Scientist: The target is a BRO family protein, possibly a single domain of it: MRLVENETFGTLEIDFYVDENRNIYVTIEQLAAGFGYKSRNSIDVMMNRQHYLRENKFSVPYSLSGTDGKQYETRLFNKRGIYEIGMLSRTKQGKTFRNWLYDYIEELEQENFEFRLQRALEKPERQDLTDIIQEKGLSPHYYKHYTDLLFKSVTGMNAKQLKDQRGEASTALDLLTAEEMEHYRQYERVAISLIDLQWPYEDVKTVLRKEVDANADNIG

The starting nanobody, numbered sequentially along its chain, is: QVQLVESGGGSAQPGGSLRLSCAVSGSGLFALIMGWFRQAPGKQRELVARILLGDILINYADSVKGRFTISRDNGWNTVYLQSNSLKPEDSAVYYCNVFGFFFRRSELPEYWGQGTQVTVSS

Predicted structure:
């Protein structure tokens, strides 16, 4: 968990924390102040009545280091937890604060390039090309476009040409040399990351063609 | 506006070292794909090194492999070229090249630095 942003709502400063999975959190004390309560106690009462708010889906316990070197116990609420607290709160200030906080968290999730970039760099370890194409709502025919691009980037041949030249195998991937497979996996990781960042096919193709041209010169 | 500021060029003796830096500035810009090209008098501009998406792909010209190392900062706005074991053949103007990313744009803007001179004594 780390502090990544600080912003103000009127005179109230709100600190935003992020976990290893890129979830954004706010402290229970800052939520209580934002909703117009004098202390976290009002939210503690809500959690005692609504036990599900303690589940990791909504909140987690956390320890803050004070300037005195002592540890202070708090609780961090994610976007879902903030929404639930907002639905349970009936204060006038709470409605304005909830709308502002939710909009700002949405902005951080969509416009904070660091969160999106880190997520995109991790995608190739957790998803294959089919998964990212489906996640981004691209037409299924893009799988063939991207796989043919990758084979062509590595071998100068698309998947059909590779099979025609090198013979039958279960997949065109089985026809690659060890060196070609290493390059294919590297180029595939680049493509997945750029697709996640919503780069169009022609721009991904341009990037890979520049790498192919550089490698051909270096090998020759 | 996007600006590229190259630094670290100059003169070296054969076998010496120089560290080139390129700082990219621009509101909301992250330099995802960064590289160095060079051009000697009377020659075409050629790739020296590129680093894509952190370190997913790093590419070196054969003439610099084992001698030069490309790296970047964690802030995604500075690229470095550690140039060791310099040879007279490395003398050229070195250009920083960057493909940037803006979250709300689907464009692939490409930027070039003004160049920094590297001169290795013969």
């Amino acid at each position: 968990m780390r502090l990544v942003e600080n912003e103000t709502f009127g005179t109230l400063e709100i600190d935003f924390y992020v976990d290893e999975n890129r979830n954004i959190y706010v402290t229970i004390e800052q939520l209580a102040a934002g909703f117009g309560y004098k202390s976290r106690n009002s939210i503690d009462v809500m959690m005692n009545r609504q036990h599900y708010l303690r589940e990791n889906k909504f909140s987690v316990p956390y320890s803050l280091s004070g300037t005195d070197g002592k540890q202070y116990e708090t609780r961090l609420f994610n976007k879902r937890g903030i929404y639930e607290i907002g639905m349970l709160s009936r204060t006038k200030q709470g409605k304005t604060f909830r709308n502002w906080l939710y909009d700002y968290i949405e902005e951080l999730e969509q416009e904070n390039f660091e969160f999106r970039l880190q997520r995109a760099l991790e995608k190739p370890e957790r998803q294959d090309l089919t998964d990212i194409i489906q996640e981004k709502g691209l037409s299924p025919h893009y799988y063939k476009h991207y796989t043919d691009l990758l084979f062509k980037s590595v071998t100068g041949m698309n998947a059909k040409q590779l099979k025609d030249q090198r013979g039958e195998a279960s997949t065109a991937l089985d026809l690659l040399t060890a060196e070609e497979m290493e390059h294919y996996r590297q180029y595939e990781r680049v493509a997945i990351s750029l697709i996640d960042l919503q780069w169009p096919y022609e721009d991904v193709k341009t990037v890979l063609r520049k790498e192919v041209d550089a490698n051909a010169d270096n090998i020759g | 506006q996007v600006q590229l500021v190259e630094s670290g060029g100059g003169s070296a003796q054969p076998g010496g070292s120089l560290r080139l830096s390129c700082a990219v500035s621009g509101s909301g810009l992250f330099a995802l794909i960064m590289g160095w090209f060079r051009q000697a008098p009377g020659k075409q501009r050629e790739l020296v090194a590129r680093i894509l998406l952190g370190d997913i792909l790093i590419n070196y010209a054969d003439s610099v492999k084992g001698r030069f190392t490309i790296s970047r900062d964690n802030g995604w706005n500075t690229v470095y070229l550690q140039s060791n074991s310099l040879k007279p053949e490395d003398s050229a103007v070195y250009y920083c090249n960057v493909f940037g990313f803006f979250f709300r744009r689907s464009e692939l803007p490409e930027y070039w630095g003004q160049g920094t001179q590297v001169t290795v004594s013969s």

Colleague: All the structures and binding effects we discuss come from computation rather than measurement.

Scientist: The first step changes binder phenylalanine 99 to leucine, in CDR3, where the ring rests against target Lys210. Does that help or hurt?

Colleague: Neither, by prediction, so the parent, our best design so far, stays. Leu99 still meets Lys210, which suggests that this contact needs no aromatic ring.

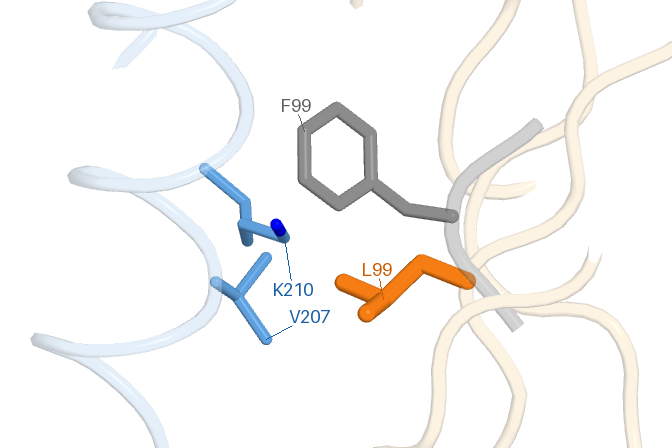
Phenylalanine 99 to leucine beside target Val207 and Lys210, with the old side chain gray, the new one orange and target residues blue. Only one of the repeated predictions is pictured each time, with dashes for its possible hydrogen bonds; a bond that most other predictions lack is treated as absent in the text.

Scientist: Next come binder phenylalanine 30 to valine, leucine 57 to glutamine, phenylalanine 103 to tryptophan and arginine 104 to alanine. On the target, Phe30 touches Phe113; Leu57 touches Gln186, Tyr187, Val190 and Glu211; and Phe103 touches Gln110. Arg104 has no steady partner. Should the variant keep, gain or lose binding?

Colleague: It is predicted to lose a great deal, and is dropped. No reliable bound arrangement emerges. Losing nonpolar surface may matter, but no single change can be blamed.

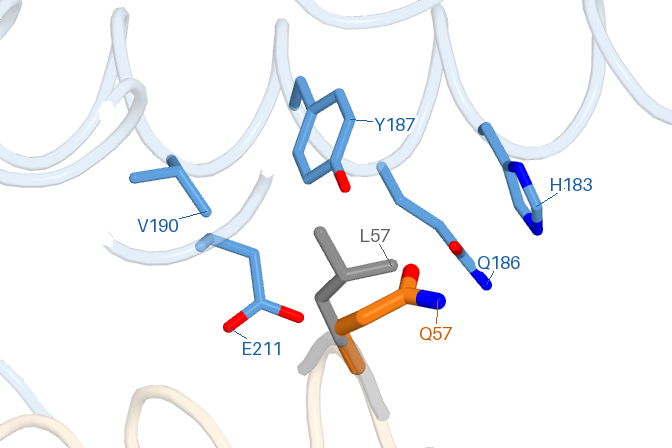
Leucine 57 to glutamine, with target Gln186, Tyr187, Val190 and Glu211.

Scientist: Binder proline 109 to alanine alters a CDR3 residue without a lasting target contact. Which binds more strongly, variant or parent?

Colleague: The variant is predicted to, and becomes the parent. Ala109 also lacks a partner, but binder Phe30 and Leu53 gain target Leu117. Binder Ile33 trades target Val207 for Lys210, and binder Phe101 leaves target Phe113. Removing proline's backbone constraint may let the loop settle differently.

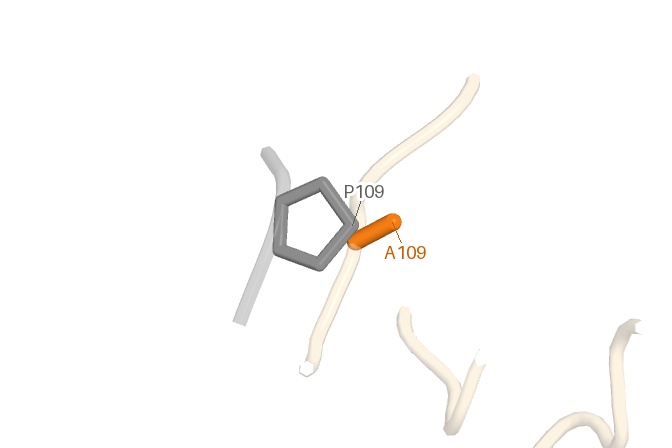
Proline 109 to alanine, with no target residue near enough to draw.

Scientist: Now take binder isoleucine 56 to arginine and phenylalanine 103 to arginine. Ile56, in CDR2, lies against target Leu121, Arg189 and Val190, and Phe103 against target Gln110 and Phe113. Is the pair likely to be harmful?

Colleague: Yes, the predicted harm is large, so the parent stays. The binder cannot be placed with confidence. Positive charge may suit these partly nonpolar sites poorly, especially beside target Arg189, though the two effects are not separated.

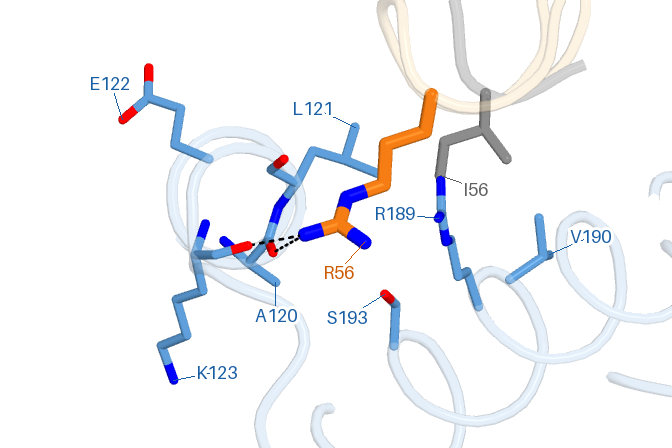
Isoleucine 56 to arginine, with target Leu121, Arg189 and Val190.

Scientist: Do binder glycine 28 to leucine and phenylalanine 103 to threonine help or hurt? Gly28, in CDR1, grazes target Gln110, while Phe103 meets Gln110 and Phe113.

Colleague: They hurt badly in the prediction, and neither is kept. There is no trustworthy complex to read contacts from. Lost glycine flexibility or reduced cover for target Phe113 could be responsible.

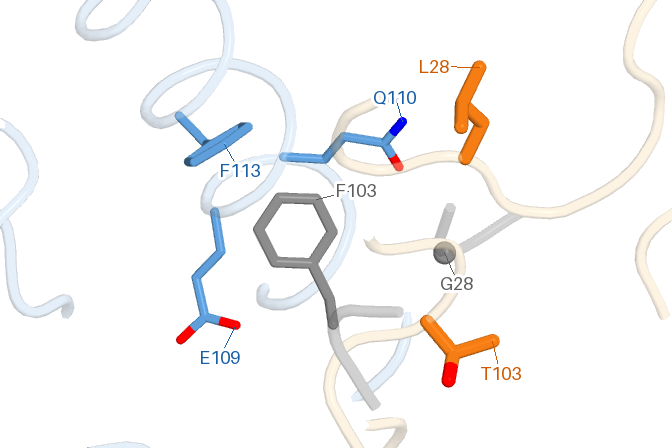
Phenylalanine 103 to threonine and glycine 28 to leucine, laid onto the parent's pose beside target Glu109, Gln110 and Phe113.

Scientist: Binder phenylalanine 99 to leucine returns, with phenylalanine 101 to tyrosine. Phe99 now touches target Val207 and Lys210, and Phe101 touches target Trp199. Is binding expected to hold, rise or fall?

Colleague: It is expected to rise, and both changes enter the parent. The binder shifts, placing Leu99 against target Thr206 and Val207, and Tyr101 against target Phe113 and Trp199. Binder Asn59 gains a hydrogen bond to target Tyr187, and binder Lys65 a salt bridge to target Glu179. Since Leu99 alone looks neutral in the starting design, the tyrosine, an aromatic ring with a polar tip, may be the useful part, although the two could cooperate.

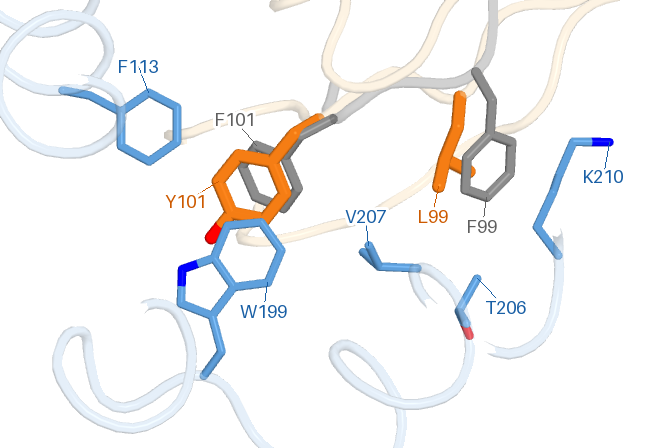
Phenylalanine 99 to leucine and phenylalanine 101 to tyrosine, with target Phe113, Trp199, Thr206, Val207 and Lys210.

Scientist: Rank binder leucine 57 to valine plus glutamate 110 to aspartate against the parent. Leu57 leans on target Tyr187, and Glu110 currently has no stable contact.

Colleague: The parent is predicted to bind more strongly, and stays. Val57 only brushes target Gln186. Asp110 forms a salt bridge with target Arg209, but binder Arg50 also comes near that positive charge. Repulsion or lost packing may outweigh the bridge.

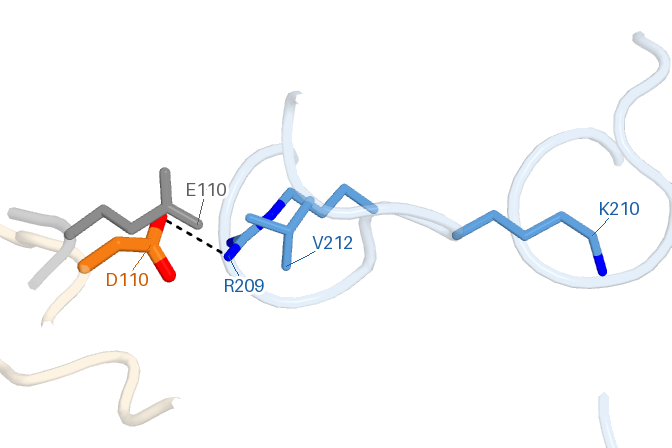
Glutamate 110 to aspartate, with target Arg209, Lys210 and Val212.

Scientist: Is binder isoleucine 33 to leucine likely to do harm? This CDR1 residue sits against target Val207.

Colleague: No, it is predicted to be neutral, and the parent is retained. Leu33 keeps that contact, though binder Phe30 loses target Phe113. Val207 seems to accept either aliphatic shape.

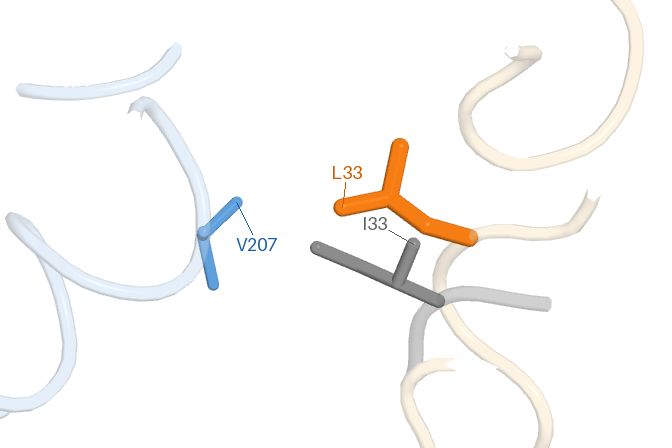
Isoleucine 33 to leucine, beside target Val207.

Scientist: Also in CDR1, binder Phe30 covers target Phe113, Glu114 and Leu117. Does phenylalanine 30 to tryptophan help or hurt?

Colleague: It hurts predicted binding and is set aside. The binder moves, and Trp30 meets target Val4, Val18, Asn112 and Glu114. The larger ring may not fit the helical patch around Phe113 and Leu117.

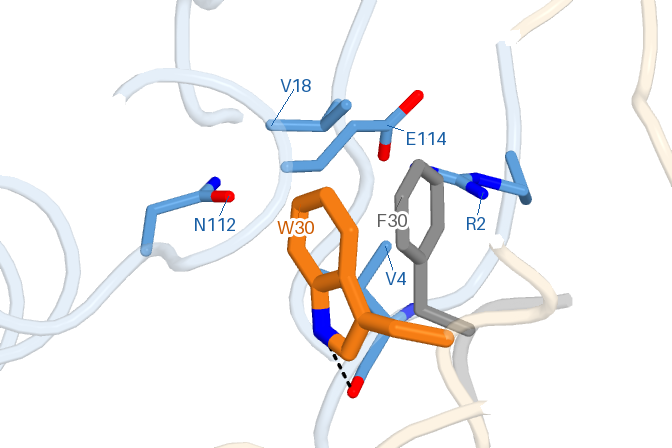
Phenylalanine 30 to tryptophan, with the old binder laid onto the new pose near target Val4, Val18, Asn112 and Glu114.

Scientist: Binder phenylalanine 103 to leucine replaces a ring lying on target Glu109 and Phe113. Should that keep, gain or lose binding?

Colleague: A loss is expected, so Phe103 stays. Leu103 touches the same residues, so the contacts do not explain the difference.

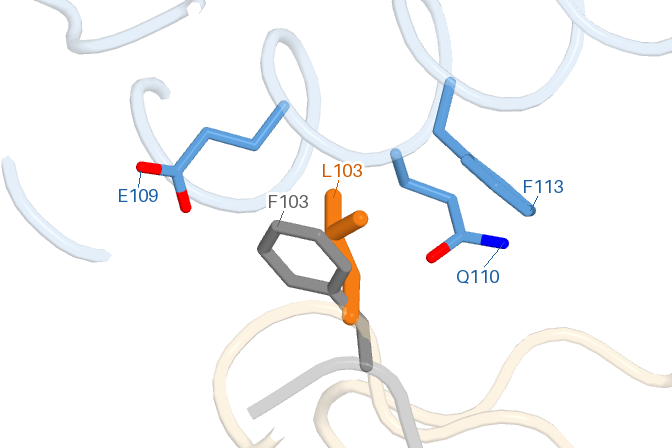
Phenylalanine 103 to leucine, with target Glu109, Gln110 and Phe113.

Scientist: The next step pairs binder arginine 50 to histidine with leucine 99 to histidine. Arg50, in CDR2, skims target Tyr187 and Val207, and Leu99 contacts target Thr206 and Val207. Which is stronger, this or the parent?

Colleague: The parent, as modelled, and it carries on. In a shifted complex, His50 has no steady partner, His99 retains only Val207, and binder Lys65 loses its bridge to target Glu179. A polar ring may suit Val207 poorly, but either change could be at fault.

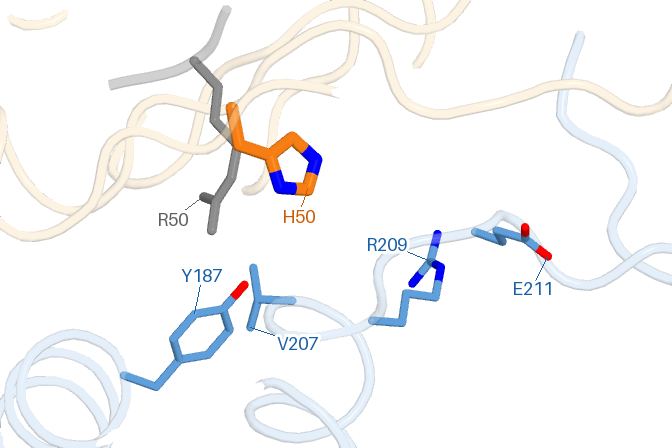
Arginine 50 to histidine, with target Tyr187, Val207, Arg209 and Glu211.

Scientist: Is binder phenylalanine 30 to asparagine likely to be harmful, at the site touching target Phe113, Glu114 and Leu117?

Colleague: Yes, weaker binding is predicted, and Phe30 remains. The binder repositions, with Asn30 touching target Gln110 instead. Together with the tryptophan result, this suggests that both size and nonpolar character matter here.

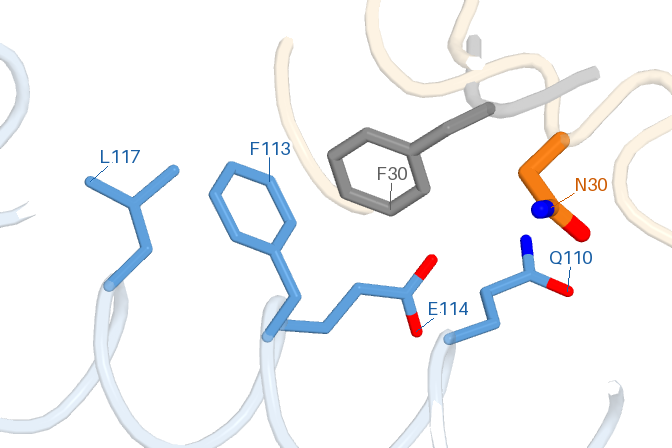
Phenylalanine 30 to asparagine, with target Gln110, Phe113, Glu114 and Leu117.

Scientist: In CDR3, binder Leu108 nestles against target Trp199, Asp203 and Thr206. Does leucine 108 to proline help or hurt?

Colleague: It is predicted to hurt severely, and is discarded. No dependable binding geometry appears. Proline shortens the side chain's reach and restricts the backbone, and either effect could disrupt packing around Trp199.

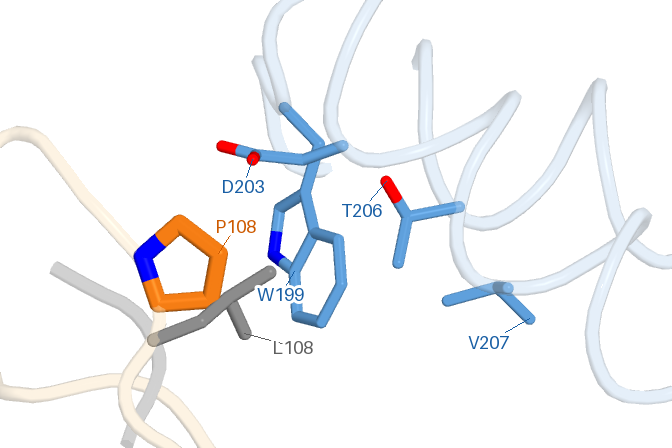
Leucine 108 to proline, with target Trp199, Asp203, Thr206 and Val207.

Scientist: Now consider binder glycine 28 to tryptophan, leucine 29 to glutamine, asparagine 97 to glutamate and phenylalanine 103 to tyrosine. Gly28 and Leu29 graze target Gln110, Asn97 has no regular partner, and Phe103 meets target Glu109 and Phe113. Is binding kept, gained or lost?

Colleague: Predicted binding falls, so none is adopted. Trp28 and Gln29 make no steady contact, Tyr103 keeps Phe113, and Glu97 forms a salt bridge with target Arg209. The binder shifts, its framework Arg45 and Leu47 making backbone hydrogen bonds to target Val212 and Lys210, while its Phe30 leaves target Leu117. The new polar contacts apparently do not make up for what is disturbed.

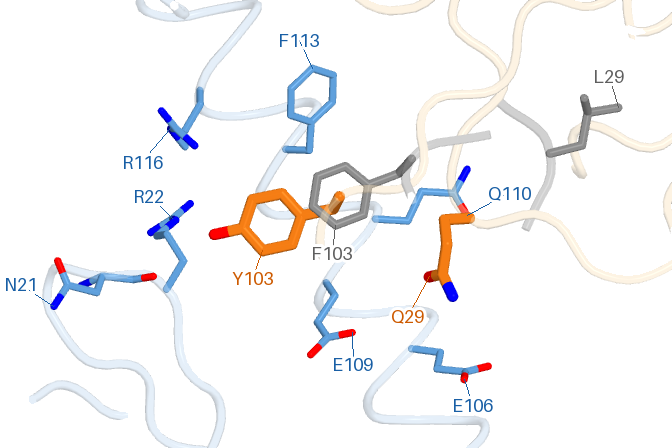
Phenylalanine 103 to tyrosine and leucine 29 to glutamine, with target residues including Glu109, Gln110 and Phe113.

Scientist: How does binder leucine 57 to valine with phenylalanine 103 to proline rank against the parent? Leu57 touches target Tyr187, and Phe103 touches target Glu109 and Phe113.

Colleague: Their computed binding looks equivalent, so the parent stands. After a shift, Val57 meets target Gln186 and Tyr187, while Pro103 and binder Leu32 both meet target Phe113. Proline's compact ring can stack against an aromatic face, which may be why it is tolerated here.

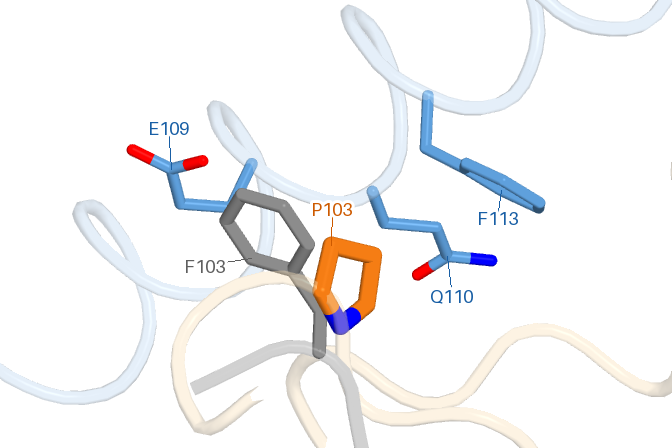
Phenylalanine 103 to proline, with target Glu109, Gln110 and Phe113.

Scientist: Take binder isoleucine 33 to valine, leucine 52 to isoleucine, leucine 57 to lysine and phenylalanine 103 to proline. On the target, Ile33 touches Val207, Leu52 touches Val190, Leu57 touches Tyr187, and Phe103 touches Glu109 and Phe113. Is this set likely to be harmful?

Colleague: No, it is predicted to be beneficial, and all four join the parent. Val33, Ile52 and Pro103 keep Val207, Val190 and Phe113 respectively. Lys57 lies along target His183, Gln186 and Tyr187, hydrogen bonding to the first two. As the binder shifts, its Phe30, Leu32 and Arg45 gain target Gln110, Leu117 and Ile219 respectively. Lysine's long carbon chain and polar tip plausibly suit this mixed surface, but its contribution is not isolated.

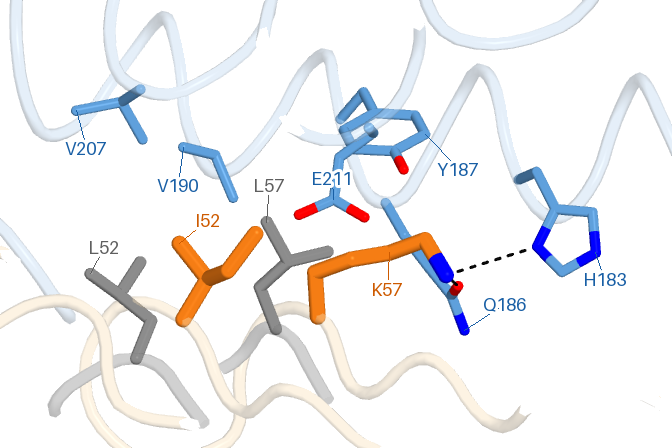
Leucine 57 to lysine and leucine 52 to isoleucine, with target His183, Gln186, Tyr187 and Val190.

Scientist: In this parent, binder Glu110 has a salt bridge to target Lys210. Does glutamate 110 to aspartate alone help or hurt?

Colleague: It hurts, by prediction, so Glu110 stays. Asp110 loses the bridge and merely brushes target Val212 and Asp217. Binder Leu32, Val33 and Arg45 lose contacts too. The charge is unchanged, so the shorter reach is the likely cause.

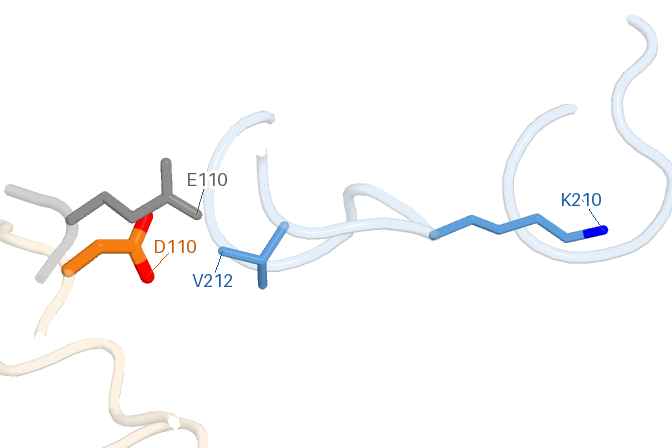
Glutamate 110 to aspartate, with target Lys210 and Val212.

Scientist: Which design is best overall?

Colleague: The current parent, carrying Val33, Ile52, Lys57, Leu99, Tyr101, Pro103 and Ala109. It is predicted to bind far better than the start, with a confidently modelled interface.

Its sequence is: QVQLVESGGGSAQPGGSLRLSCAVSGSGLFALVMGWFRQAPGKQRELVARIILGDIKINYADSVKGRFTISRDNGWNTVYLQSNSLKPEDSAVYYCNVLGYFPRRSELAEYWGQGTQVTVSS

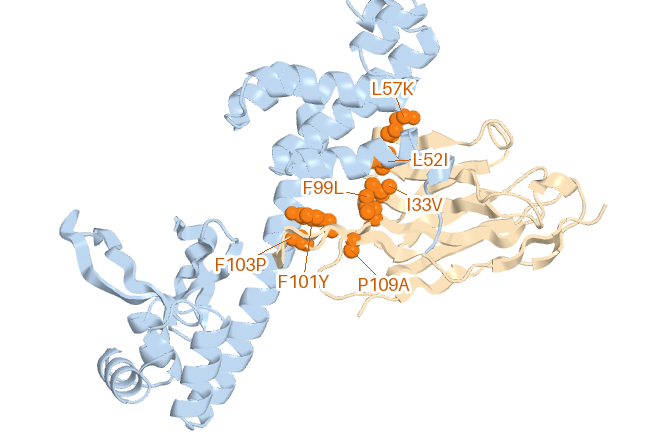
The whole final complex, with the target pale blue, the binder pale orange and side chains that differ from the start as orange spheres.

Scientist: What does this target want from a binder?

Colleague: The predictions favor nonpolar cover along its helices. Around target Phe113, Leu117 and Trp199, that means phenylalanine at binder position 30, tyrosine at 101, leucines at 32 and 108, and phenylalanine or, in the combinations seen, proline at 103. Aliphatic side chains at binder 52, 53 and 56 surround target Val190, and modest ones at 33 and 99 meet target Val207.

Among polar contacts, the favored design pairs binder Lys57 with target His183 and Gln186, and binder Asn59 with target Tyr187. Binder Arg50, Lys65 and Glu110 form salt bridges with target Glu211, Glu179 and Lys210 respectively. Away from the contacts, alanine is favored over proline at binder 109.

The predictions argue against tryptophan or asparagine at binder 30, leucine at 103, proline at 108 and aspartate at 110. Arginine at 56, arginine or threonine at 103, and histidine at 50 or 99 also look risky, although that evidence comes only from combined changes.